Student: The target is the pEK499-p136 HEPN domain-containing protein from Rhizobium: MNAETDRQNRLKPKTKTFGLETPYDLYKKLLFDIERLQSSVASANVRYAAFDCAVTANHIVDWVLHFSNDAQHFRLTGKNRLDAKGEPSKGILKGFGKINKDRLLALEFCRQIANSVKHVEVTRGPQMPNMVTGAGVRLKPEVAPYAFIIYNDVKYPILEVFEAMASQWKRFLTEEGFFNPDNEPDDE
The starting minibinder is: DEVEEIEKEMKEIIKKNKDLSPSELFRELLKFAAKVLSKISSSTRKKARPLFFKFMEIIDERQ
How does it sit?

Tutor: All structures and outcomes here are computed predictions, with no assay behind them. The binder's second helix lays F26, L30 and A34 along a largely hydrophobic target patch that includes F109, Y156 and P157. Its third helix faces the target's E160, E163 and R171. Residues numbered above 100 always belong to the target.

Student: What does P22->E do? That proline, in the binder's second helix, rests against D102.

Tutor: It is expected to reduce affinity sharply, and no reliable binding pose emerges. Glutamate probably repels the negative D102, so the start remains our reference.

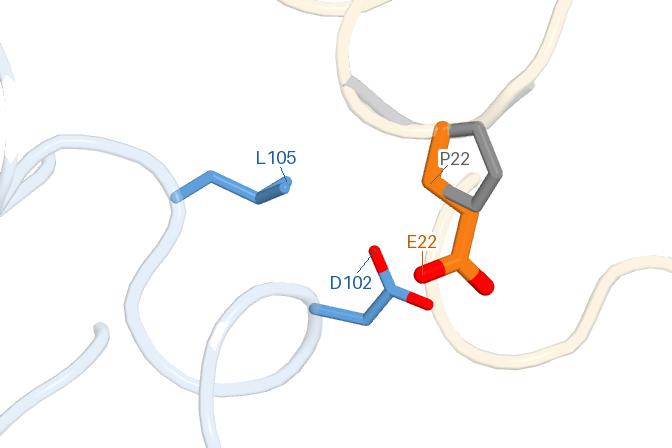
P22->E near D102 and L105, with the old side chain gray, the new one orange and target residues blue. These views use one predicted model apiece and draw its polar contacts as dashes; the text counts only contacts that most of the models share.

Student: How about A33->T with F53->H? A33 grazes P157, while F53, in the third helix, lies against E163 and S167.

Tutor: The modelled interface improves, making this variant the reference. T33 reaches both P157 and E160, H53 keeps the E163 contact, and L37 now meets P157. Threonine may fill spare room, and histidine may suit the polar surroundings, but their effects cannot be separated.

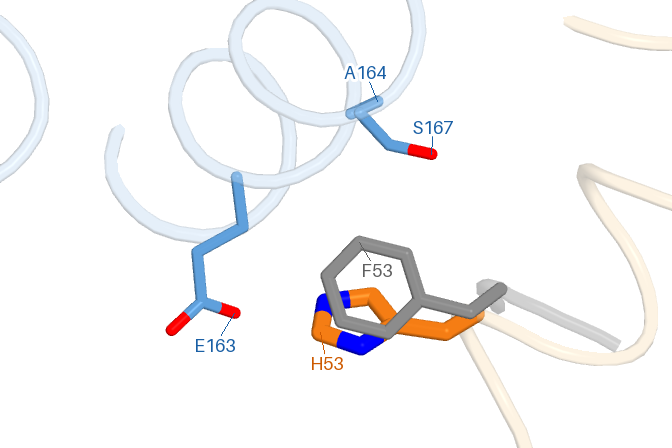
F53->H beside the target's E163, A164 and S167.

Student: And F26->Q, replacing the ring nestled among L105, A106, F109 and A164?

Tutor: The modelled interface deteriorates severely, leaving no dependable pose. A polar amide is probably a poor substitute for a broad ring in this hydrophobic pocket.

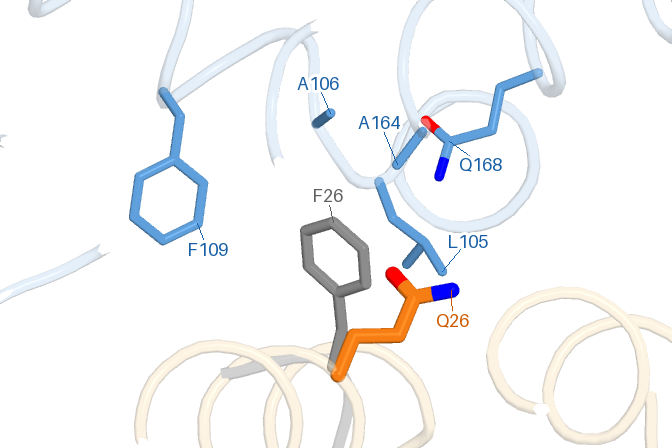
F26->Q, laid onto the earlier design's pose, with L105, A106, F109 and A164.

Student: Consider S41->I with R49->E. S41 touches E142 from a loop, while R49 forms a salt bridge with E163 and a hydrogen bond to the target's Q38.

Tutor: Together they are expected to reduce affinity. I41 still touches E142, but E49 has no lasting partner. Losing the charge pair is a plausible cause, though isoleucine could contribute.

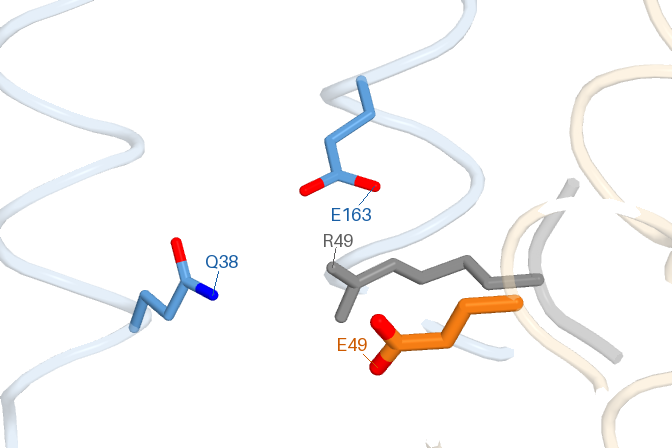
R49->E with the target's Q38 and E163.

Student: What about L30->I? The leucine sits among F109, Y156, P157 and V161.

Tutor: That is expected to reduce affinity greatly, and the binder has no convincing placement. Isoleucine is equally large but branches closer to the backbone, which suggests that this site demands a particular shape as well as hydrophobicity.

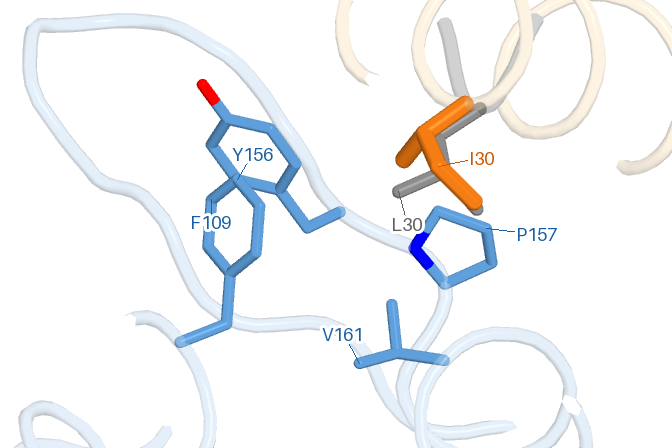
L30->I among the target's F109, Y156, P157 and V161.

Student: Suppose we combine S42->L and Q63->R. S42 hydrogen-bonds to the backbone of E142, and the terminal Q63 to that of D102.

Tutor: Predicted affinity is essentially unchanged, so the reference stays. Those hydrogen bonds disappear, as does L37's contact with P157, while L42 settles against A144. R63 forms a salt bridge with E175 but also approaches the positive R103 and R171, so gains and costs may cancel.

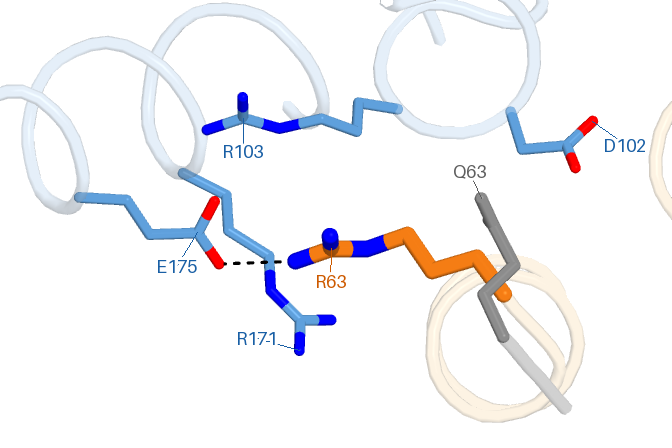
Q63->R amid the target's D102, R103, R171 and E175.

Student: What happens with S38->E? This second-helix serine only brushes R138.

Tutor: It is expected to enhance affinity and joins the reference. E38 lies against Y146, hydrogen-bonds to it and forms a salt bridge with K155. The longer, negative side chain apparently reaches partners that serine cannot, outweighing a lost hydrogen bond between S42 and E142.

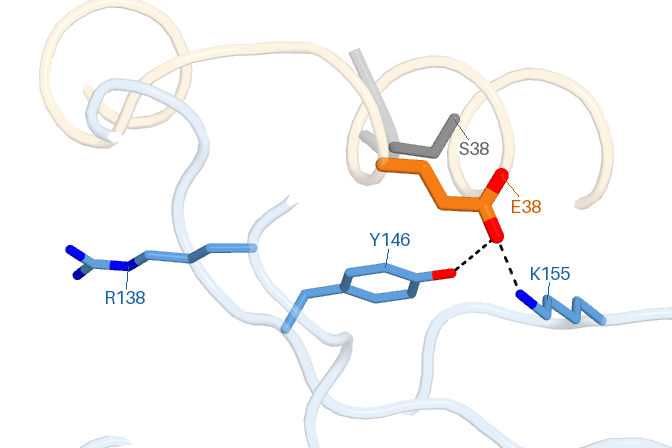
S38->E with the target's R138, Y146 and K155.

Student: And L30->F with L37->F? L30 occupies its site between F109, Y156, P157 and V161, while L37 touches Y146 and P157.

Tutor: The modelled interface deteriorates badly. F30 keeps its neighbours and adds E160, F37 trades P157 for E160, and the binder's M56 loses A164. The larger rings may distort the fit, although the contacts do not establish which mutation is responsible.

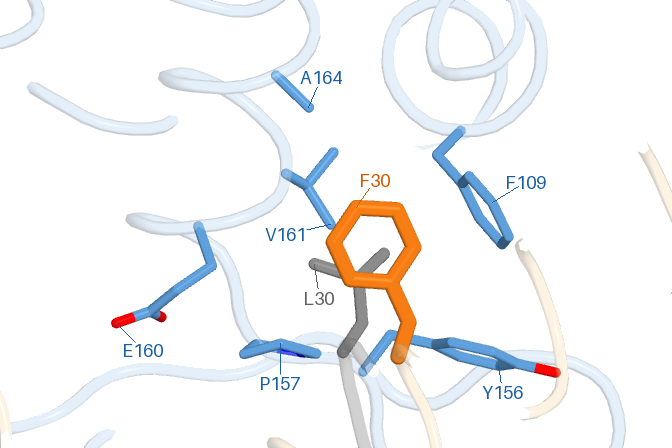
L30->F surrounded by F109, Y156, P157, E160 and V161.

Student: What about F26->K plus R45->K? F26 fills the pocket by L105 and F109, and R45 rests on Y146 while hydrogen-bonding to the backbone of A144 and P145.

Tutor: This variant is expected to reduce affinity drastically, with no trustworthy pose. Burying a charge in the hydrophobic pocket is the likely problem, consistent with the glutamine result. Lysine also offers fewer hydrogen-bonding options than arginine, but the effect at 45 is not isolated.

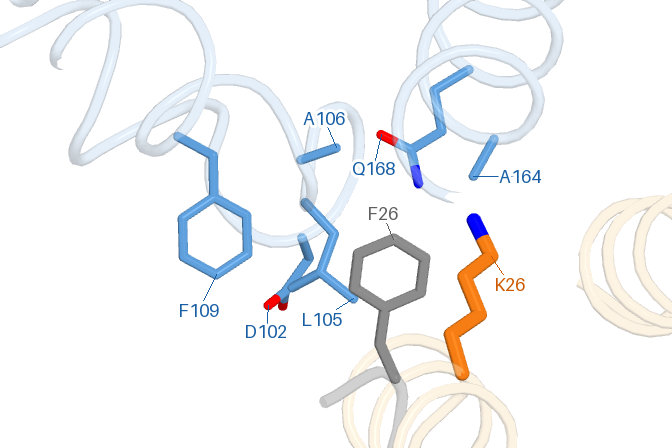
F26->K with the target's L105, A106, F109 and A164.

Student: Take L37->N with E57->N. L37 lies against Y146 and P157, whereas E57, in the third helix, has no regular target partner.

Tutor: Here the modelled interface improves, and both mutations carry forward. N37 keeps Y146 and hydrogen-bonds to E160, while N57 stays unengaged. Elsewhere, A34's backbone bonds to Y146 and R45 forms a salt bridge with E160. A small amide seems suited to this partly polar spot, though removing E57's charge may also matter.

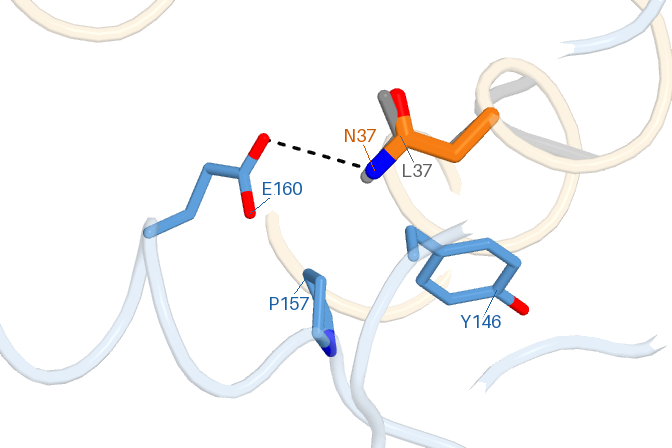
L37->N beside the target's Y146, P157 and E160.

Student: How does P22->K fare with E61->D? P22 still rests on D102, and E61 makes no consistent contact.

Tutor: The modelled interface holds about level, so neither is kept. K22 touches D102, D61 forms a salt bridge with R171, and H53 gains a hydrogen bond to E163. Perhaps offsetting this, A34 and E38 lose their hydrogen bonds to Y146, and Q63 its bond to D102.

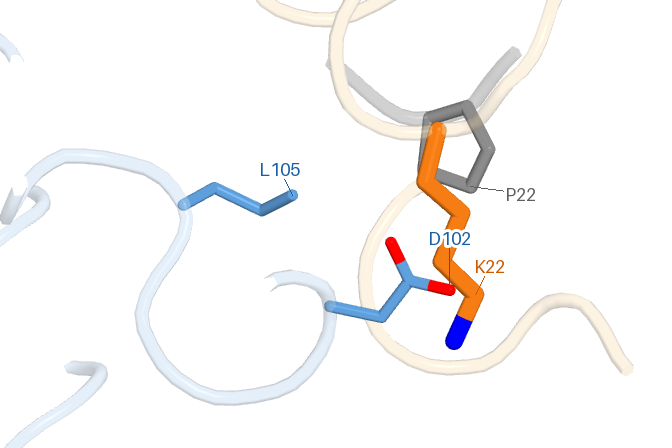
P22->K near the target's D102 and L105.

Student: And E38->V with F52->Y? E38 engages Y146 and K155, while F52, in the third helix, leans on E160.

Tutor: These are expected to reduce affinity substantially. Y52 still meets E160, but V38 loses touch with the target, and the backbone hydrogen bonds from A34 to Y146 and I40 to A144 vanish. N57 gains S167 and I59 gains L105, apparently without compensating. Losing glutamate's polar partners is a likely cause, though tyrosine may share the blame.

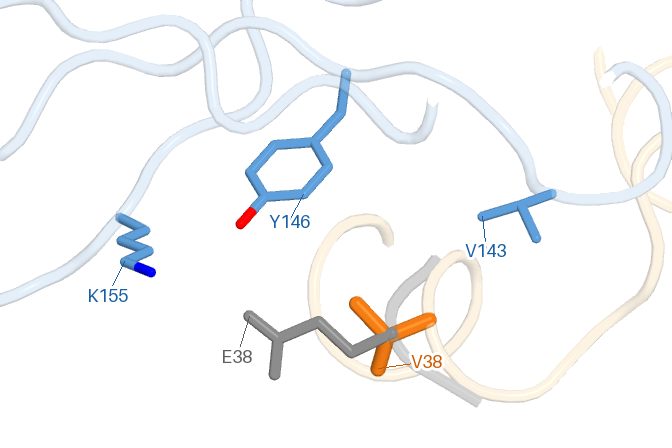
E38->V with the target's V143, Y146 and K155.

Student: What if S21->P accompanies P22->K? S21 is a loop residue with no stable target contact, just before the proline on D102.

Tutor: The pair is expected to enhance affinity and enters the reference. P21 makes no lasting contact, K22 touches D102, and H53 hydrogen-bonds to E163, while Q63 leaves D102. Proline may steady the start of the helix while lysine complements the acid. Since K22 with D61 brought no clear gain, lysine alone cannot be credited.

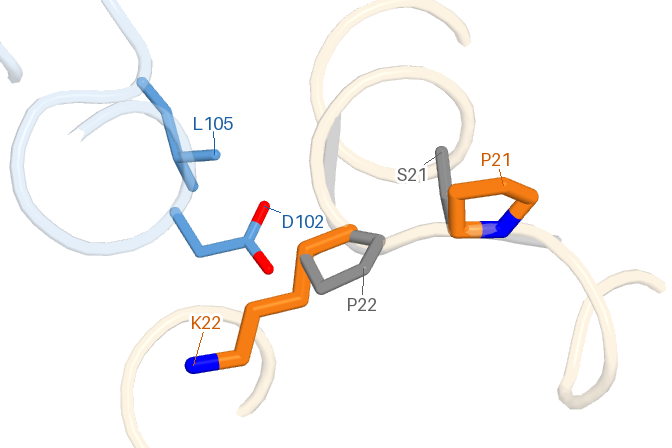
S21->P and P22->K near the target's D102 and L105.

Student: Then K22->Q with R49->E? K22 touches D102, and R49 forms its salt bridge with E163.

Tutor: The modelled interface deteriorates markedly. Q22 stays against D102, but E49 now places a negative charge near E163, and H53 loses its hydrogen bond there. Both variants containing E49 fare poorly, which points to repulsion, although each includes another mutation.

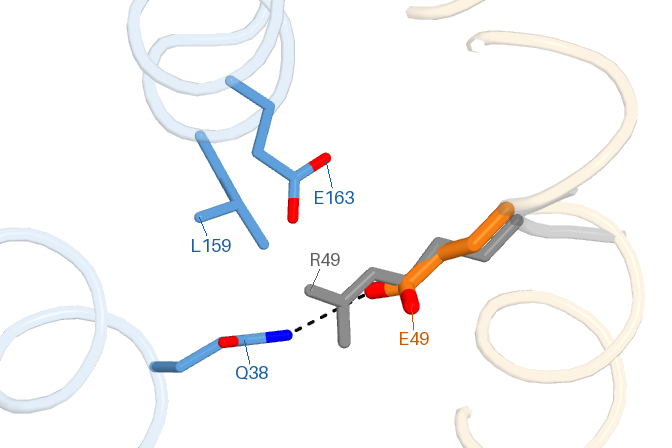
R49->E with the target's Q38, L159 and E163.

Student: How about E38->L and K39->L? E38 bonds to Y146 and K155, while its neighbour K39 just skims V143.

Tutor: That combination is expected to reduce affinity. L38 lies against Y146, F148 and K155, and L39 only grazes P126. Hydrophobic contact seems unable to replace glutamate's hydrogen bond and salt bridge, though the charge lost at 39 could also count.

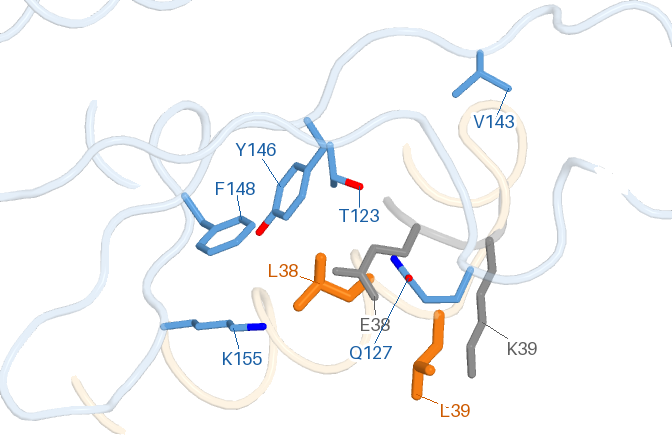
E38->L and K39->L near the target's V143, Y146, F148 and K155.

Student: And F26->L with E61->Q? F26 spans L105, A106, F109 and A164, and E61 is only fleetingly near R171.

Tutor: The modelled interface deteriorates steeply. L26 retains only L105, which K22 now also touches, and F52 loses A164. Q61 remains marginal. Leucine is hydrophobic but probably too small to span the pocket as the ring does.

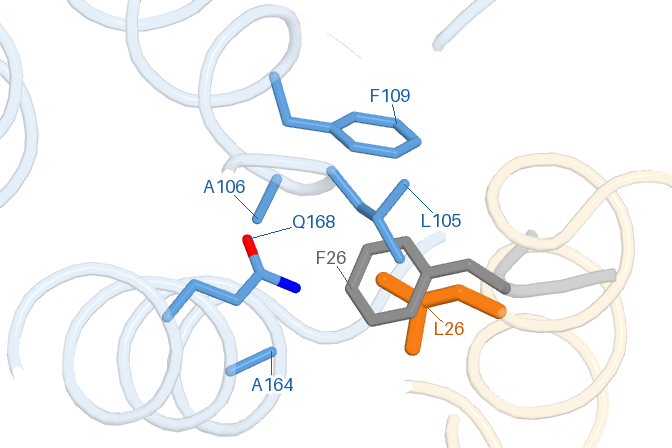
F26->L with the target's L105, A106, F109 and A164.

Student: Which design is best overall?

Tutor: The one carrying S21->P, P22->K, A33->T, L37->N, S38->E, F53->H and E57->N. It has a confidently modelled interface and is expected to enhance affinity greatly over the start. Its sequence is: DEVEEIEKEMKEIIKKNKDLPKSELFRELLKFTAKVNEKISSSTRKKARPLFHKFMNIIDERQ

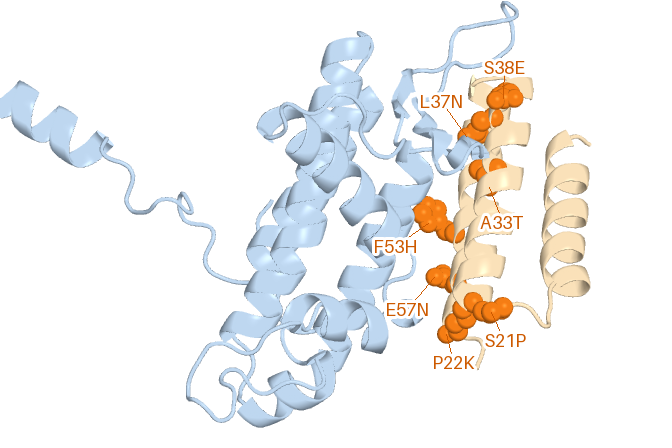
The final complex, with the target pale blue, the binder pale orange and side chains that differ from the start as orange spheres.

Student: So what does this target want from a binder?

Tutor: The predictions favor a closely fitted hydrophobic core: phenylalanine at binder position 26, against L105, A106, F109 and A164, and leucine at 30, among F109, Y156, P157 and V161.

Around that core they favor matched polar groups. Glutamate at 38 serves Y146 and K155, arginines at 45 and 49 pair with E160 and E163, and aspartate at 60 meets R171. Threonine at 33, asparagine at 37, histidine at 53 and the proline and lysine at 21 and 22 also fit, though their support comes from paired mutations.

The predictions argue against acids facing D102 or E163, hydrophobic replacements at 38, smaller or polar side chains at 26, and changes to leucine's shape at 30.